The surface this antibody covered was mostly helical, with hydrophobic patches, a run of acidic side chains, some arginines and a short acidic stretch of loop. It belonged to a histidine kinase/HSP90-like ATPase domain-containing protein from Coriobacteriaceae, of which our sequence may be a single domain.

Here is the target: MTNSCPVCLTVQADPSFARLVRMTASNVAMLSSMSVDRIEDIRMAAEEAFIYACSTEPGADLSISFDVDSEHVGMTFELGDVAFAEPSEEDPTSAYVDLILGAVCDSYEKREDPATLVLMLKADV

And here is the starting antibody Fv: VH: QVQLVQSGAEVKKPGSSVKVSCKASGYIGDLDVISWVRQAPGQGLEWIGGIWLDIGTTNYNAKFQGRVTITVDKSTTTAYMELSSLRSEDTAVYFCARSNIYFKIPGLDVWGQGTTVTVSS VL: DIQMTQSPSSLSASVGDRVTITCKASQSIFEKLAWYQQKPGKAPKFLIYAASKLVSGVPDRFSGSGSGTDFTLTISSLQPEDFATYFCQQNLSPRLTFGQGTKLEIK

Folding the sequences together gives this model.
Amino acid sequence: MTNSCPVCLTVQADPSFARLVRMTASNVAMLSSMSVDRIEDIRMAAEEAFIYACSTEPGADLSISFDVDSEHVGMTFELGDVAFAEPSEEDPTSAYVDLILGAVCDSYEKREDPATLVLMLKADV
Amino acid sequence: QVQLVQSGAEVKKPGSSVKVSCKASGYIGDLDVISWVRQAPGQGLEWIGGIWLDIGTTNYNAKFQGRVTITVDKSTTTAYMELSSLRSEDTAVYFCARSNIYFKIPGLDVWGQGTTVTVSS
Amino acid sequence: DIQMTQSPSSLSASVGDRVTITCKASQSIFEKLAWYQQKPGKAPKFLIYAASKLVSGVPDRFSGSGSGTDFTLTISSLQPEDFATYFCQQNLSPRLTFGQGTKLEIK
Repeated sequence: MTNSCPVCLTVQADPSFARLVRMTASNVAMLSSMSVDRIEDIRMAAEEAFIYACSTEPGADLSISFDVDSEHVGMTFELGDVAFAEPSEEDPTSAYVDLILGAVCDSYEKREDPATLVLMLKADV
Repeated sequence: QVQLVQSGAEVKKPGSSVKVSCKASGYIGDLDVISWVRQAPGQGLEWIGGIWLDIGTTNYNAKFQGRVTITVDKSTTTAYMELSSLRSEDTAVYFCARSNIYFKIPGLDVWGQGTTVTVSS
Repeated sequence: DIQMTQSPSSLSASVGDRVTITCKASQSIFEKLAWYQQKPGKAPKFLIYAASKLVSGVPDRFSGSGSGTDFTLTISSLQPEDFATYFCQQNLSPRLTFGQGTKLEIK
């Protein structure tokens, strides 16, 4: 997309910034043709990705890139030089996040080297 | 409207097992979870575990790991909780409850009527 | 596991009173908190989700607030039907945990 990173946000992976992250996602989604319900989905996807970042690399710098046009919103969370945690019986949290993001997003990808969450949501039809 | 209807009360001896059913009527979405929660007499609520209805993935409270099995029969939309090696402290009311879809209203929004399980010699 | 601690354990109040119940999480749970009301012999009733959002059909005298670790349920003008036990519950973790409960009794 020609509009990659029209909005970039750098925050620490700290719960105190969760409101900033989800409000930024909501406001970016308003630049698209998203319905109110779909804007809420964008908010929820951004919050879940941020919660994951806070659990995986607490306190680390987190770069969030928003790509938007009238038909979709893309969100890229750069987690840095960490490895994605494998789900376990002791802490199934990453499997839970995968299920939620996989259901909400039209595409959801975990890239490695560096660890990156890539989310895309389309407008309602 | 979703309703959860549980099987009837059970009286059990120590060392035995109990299997409680929870039948859902109405719409159950792909991301819905059926949780089991118990309440001993005069005590608070204790989460036992849950099952994702579509994929069958389970998650258990560590306290019950090894003694509890939660299953679902998707053809009848019925969840089951089986607790083995019963002791007197397992005497409680056992509830099933549905988590709403994660996207909109997260929480245990529909509860079964409860199943009293009494463990006595 | 995330521990949820409610305060007070019990509370006596009169019809018309404003009451406040608090719930504390052992770690940040963001706004992933629900409140439930339970009357004796009944299943719990879902009141509040996302810390502050009222479930449909719940009277507006109920309100919730908080984020992070500290949360509050408020009943602005107590009615006779509000005498019950109240539970908070975190749903950040798939391993759900409840507060120990707060019993609200008529004075």

HC and LC mark the binder's heavy and light chains, each numbered sequentially rather than by an antibody scheme. All structures and effects on binding were computed, and none was tested experimentally. Each round made swaps in the best design so far, which I'll call the parent.

Round one was LC F30L + LC E31K, and the predicted verdict was an impaired binder. In the parent, LC F30 in CDR-L1 lay against target P15, A18, F50, I51 and C54, while LC E31 formed a salt bridge with target R22. The variant could not be placed reliably. Leucine may have filled that hydrophobic patch less well, and lysine may have been repelled by the arginine, but we can't divide the blame.

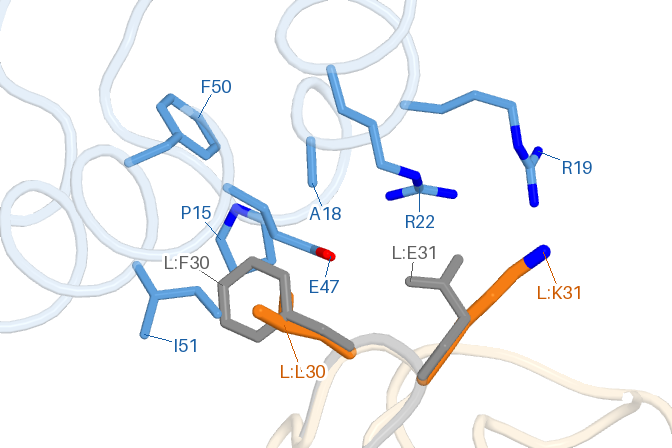
LC F30L + LC E31K laid onto the parent's pose, with old side chains gray, new ones orange and target residues, including P15, R22 and F50, blue. Each close-up shows one of several predicted models, with close polar atoms joined by dashes; the text counts only contacts that most of the models share.

Round two tried HC F103Y + LC F30L, and the parent was expected to remain the better binder. HC F103, in CDR-H3, had touched target M44 and V104, nonpolar neighbors that might not welcome a hydroxyl. Again there was no trustworthy pose. The leucine was common to both losses, which cast suspicion on it without isolating it.

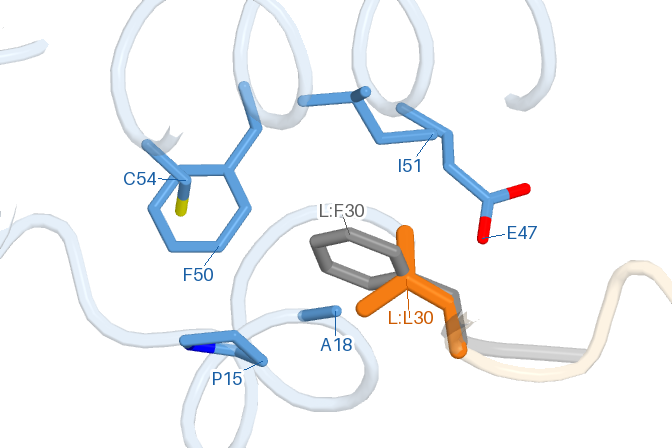
LC F30L overlaid on the parent's pose, near target P15, A18, F50, I51 and C54.

Round three, HC L31R + LC R95Q, was modeled as probably a neutral change. In CDR-H1, the arginine kept the leucine's contact with target A103 and added a hydrogen bond to its backbone. In CDR-L3, glutamine gave up the hydrogen bond from LC R95 to the backbone of target E89 and found no lasting partner. Gain and loss may have canceled, and the parent stayed.

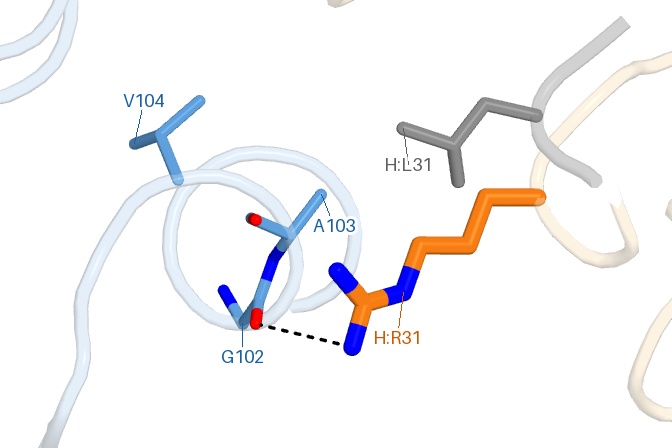
HC L31R beside target G102, A103 and V104.

For round four, LC F30R + LC K53D, the computed verdict was weaker binding. LC K53 in CDR-L2 had sat near target R43, so aspartate should in principle have relieved a repulsion. But the other swap put a charge where phenylalanine had covered hydrophobic surface. That was plausibly the greater cost, though no dependable pose emerged to show it.

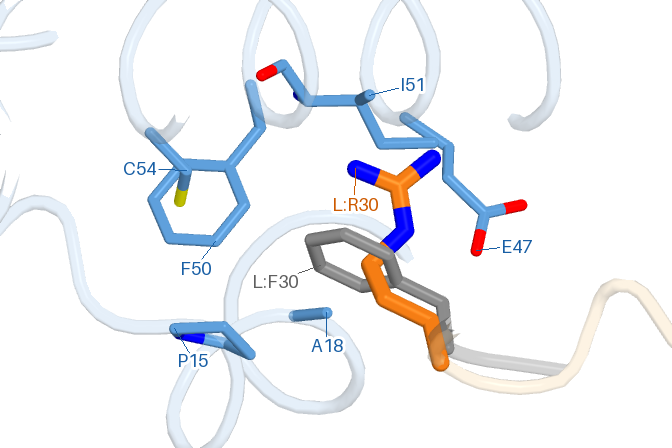
LC F30R superimposed on the parent's pose, with target P15, A18, F50, I51 and C54.

Round five brought HC K104Y + LC E31Q, and the prediction left the parent as the stronger binder. HC K104 in CDR-H3 had paired with target D41, and LC E31 with target R22. Both swaps removed a charge, so a lost salt bridge could have been responsible. The variant's placement was too uncertain to say which.

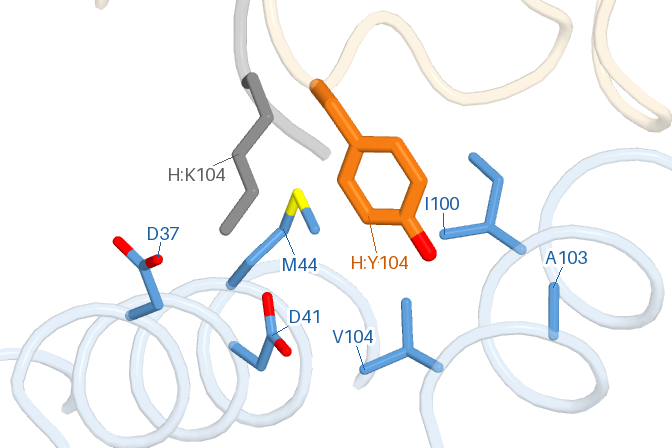
HC K104Y laid onto the parent's pose, near target D37, D41 and M44.

Round six, HC W52I + LC R95H, was predicted to give a far better binder. The tryptophan in CDR-H2 had rested on target Y96 and L99, and isoleucine kept only Y96. Histidine traded the backbone bond to target E89 for packing against target P92.

Other contacts shifted too. HC N59 gained a hydrogen bond to target Y96, LC L92 reached target T93, and HC L31 moved from target A103 to L99. Perhaps removing the bulky tryptophan let the loops settle differently, although neither swap was tested alone. This variant became the parent.

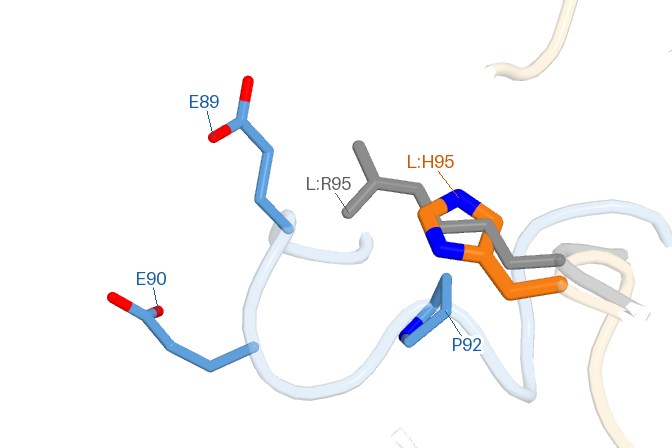
LC R95H with target E89, E90 and P92.

Round seven was HC I52V + HC Y102L, and the modeled verdict was an equivalent binder. Valine still touched target Y96, as isoleucine had. In CDR-H3, the tyrosine had met target A103 and V104, whereas leucine met M44 and A103. Both sites seemed to tolerate a smaller hydrophobic side chain, but the swaps were not carried forward.

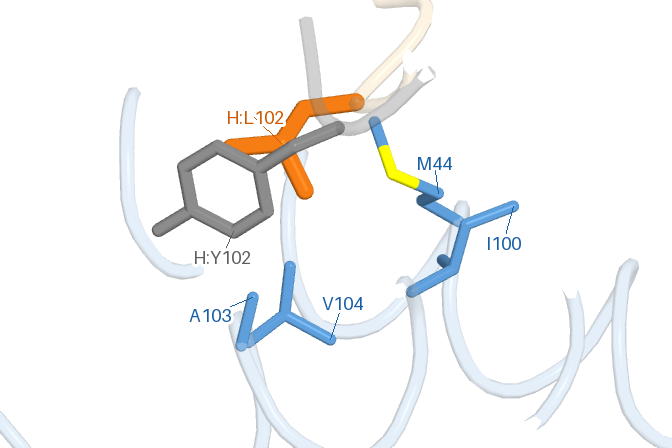
HC Y102L among target M44, I100, A103 and V104.

With LC S28R + LC S93T in round eight, the parent was expected to be the better binder by a wide margin. LC S28 had sat against target P15, and LC S93 had only grazed target P92 and T93. The variant had no reliable pose. A long arginine or a branched threonine might have crowded the interface, but those modest contacts didn't explain so large a loss.

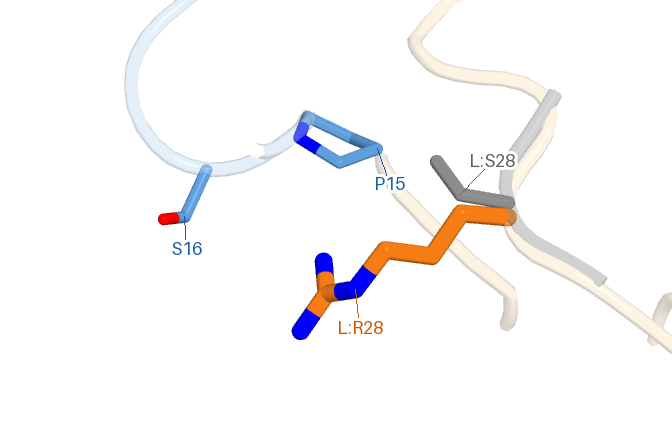
LC S28R overlaid on the parent's pose, beside target P15 and S16.

Round nine, HC T57E + LC P94T, came out of the modeling as probably a worse binder. HC position 57 made no consistent contact before or after. LC P94 in CDR-L3 had nestled against target P92, T93 and Y96, and threonine retained only Y96. The proline ring may have supplied both fit and loop rigidity, though a cost from the added glutamate couldn't be excluded.

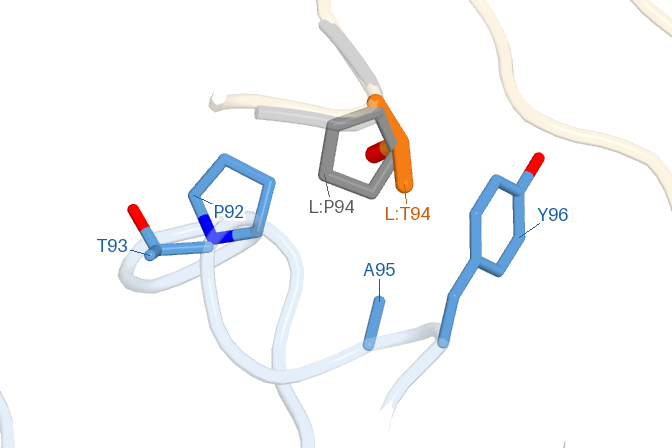
LC P94T with target P92, T93, A95 and Y96.

For round ten, LC K32R + LC H95R, the predicted verdict was an improved binder. The lysine in CDR-L1 had formed a salt bridge with target E48, and arginine, with its broad charged tip, engaged E47 as well. The restored LC R95 exchanged histidine's contact with target P92 for the backbone bond to E89.

Meanwhile, HC L31, HC N59 and LC L92 lost the contacts they had gained in round six. The new polar interactions may have outweighed that loss, and both swaps entered the parent.

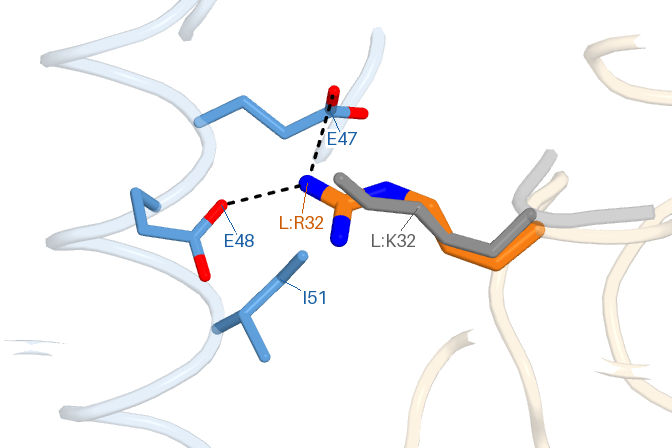
LC K32R near target E47, E48 and I51.

Round eleven introduced HC Y102L + HC F103S, and the variant was expected to outperform the parent. The tyrosine had been lying against target M44, I100 and V104, and leucine settled on I100 and A103. HC F103 by then only brushed target M44, as did the serine.

Next door, HC K104 gained a hydrogen bond to the backbone of target D37 and packing against M44, while LC K53 was no longer close to target R43. Trimming the aromatic rings may have let CDR-H3 seat better. The leucine had also been part of a neutral pair, on a different parent, so its own share was unclear. Both swaps were kept.

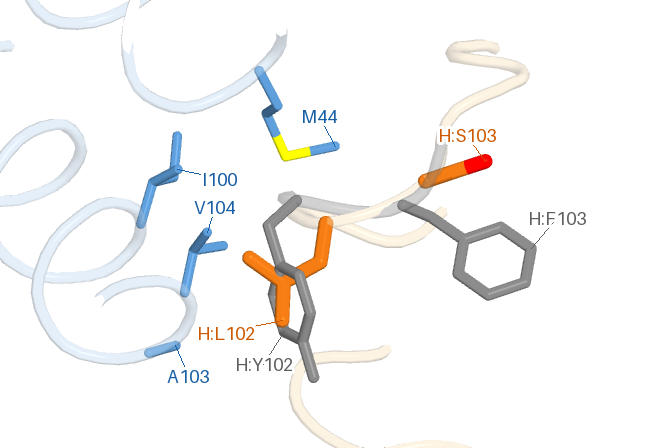
HC Y102L + HC F103S with target M44, I100, A103 and V104.

Round twelve, HC K104Y + LC E31Y, was computed to be probably a weaker binder. HC Y104 preserved the lysine's backbone bond to target D37 and its packing against E40 and M44, but the salt bridge to D41 became a hydrogen bond. LC E31 had been salt-bridged to target R19 and R22, whereas its replacement packed against and hydrogen-bonded to R22 and E47. Those neutral contacts apparently did not make up for the lost charge pairing.

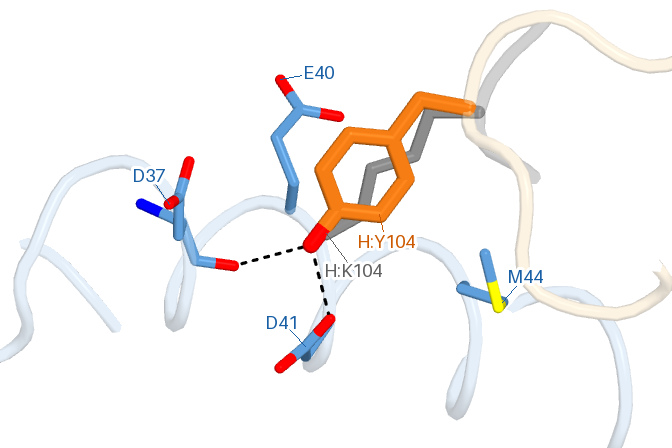
HC K104Y beside target D37, E40, D41 and M44.

Round thirteen was LC E31Q + LC P94V, with a modeled verdict of impaired binding. Glutamine replaced the salt bridges to target R19 and R22 with a hydrogen bond to R22. Valine held on to target P92 and Y96 but lost T93. In addition, LC K53 was back near target R43, and HC K104 lost its bond to target D37. Either swap could have contributed.

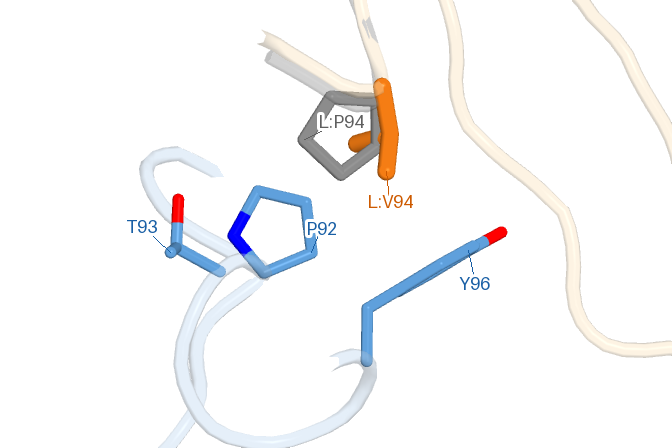
LC P94V with target P92, T93 and Y96.

With HC K104Y + LC R32K in round fourteen, the variant was predicted to match the parent, which stayed in place. Tyrosine again made a hydrogen bond to target D41 in place of the salt bridge, kept the other contacts and added packing against D37. LC K32 held target E48 but let go of E47. LC L92 regained target T93, and LC R95 lost contact with target E90.

So the tyrosine could be tolerated, which suggested that losing LC E31 was the likelier problem in rounds five and twelve. The result also cautioned against giving LC R32 all the credit for round ten.

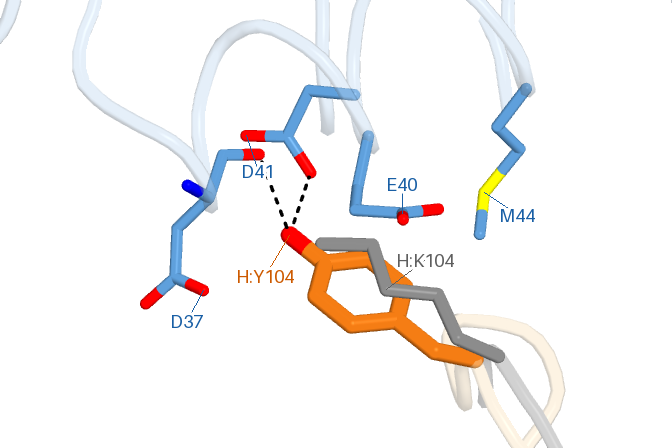
HC K104Y among target D37, E40, D41 and M44.

The best design overall was the one from round eleven. It differed from the start by HC W52I + HC Y102L + HC F103S + LC K32R, and it was predicted to bind far better, with a confidently modeled interface.

Here is its sequence: VH: QVQLVQSGAEVKKPGSSVKVSCKASGYIGDLDVISWVRQAPGQGLEWIGGIILDIGTTNYNAKFQGRVTITVDKSTTTAYMELSSLRSEDTAVYFCARSNILSKIPGLDVWGQGTTVTVSS VL: DIQMTQSPSSLSASVGDRVTITCKASQSIFERLAWYQQKPGKAPKFLIYAASKLVSGVPDRFSGSGSGTDFTLTISSLQPEDFATYFCQQNLSPRLTFGQGTKLEIK

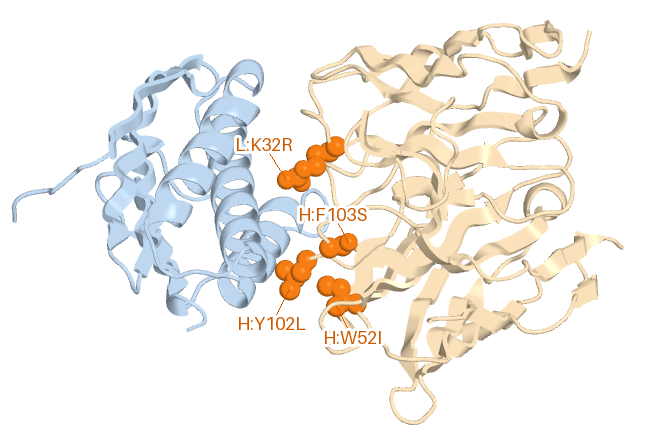
The whole final complex, with the target pale blue, the binder pale orange and side chains that differ from the start as orange spheres.

So what did this target want? On the light chain, the predictions favored an aromatic ring at LC 30 over the patch around target F50 and I51, a glutamate at LC 31 facing target R19 and R22, and a positive charge at LC 32 facing target E48, with arginine also reaching E47. They favored proline at LC 94 against target P92, T93 and Y96, beside an LC R95 that reached the acidic loop.

On the heavy chain, they favored modest aliphatic side chains at HC 52 against target Y96 and at HC 102 against target I100 and A103, together with a small residue at HC 103. At HC 104, lysine or tyrosine could lie along target E40 and M44 while offering a polar group to D41.

The changes to avoid, by these predictions, were giving up the LC F30 ring, the LC E31 charge or the LC P94 proline, and enlarging LC S28 and LC S93 together. Because every swap came with a partner, each of these preferences remained an inference.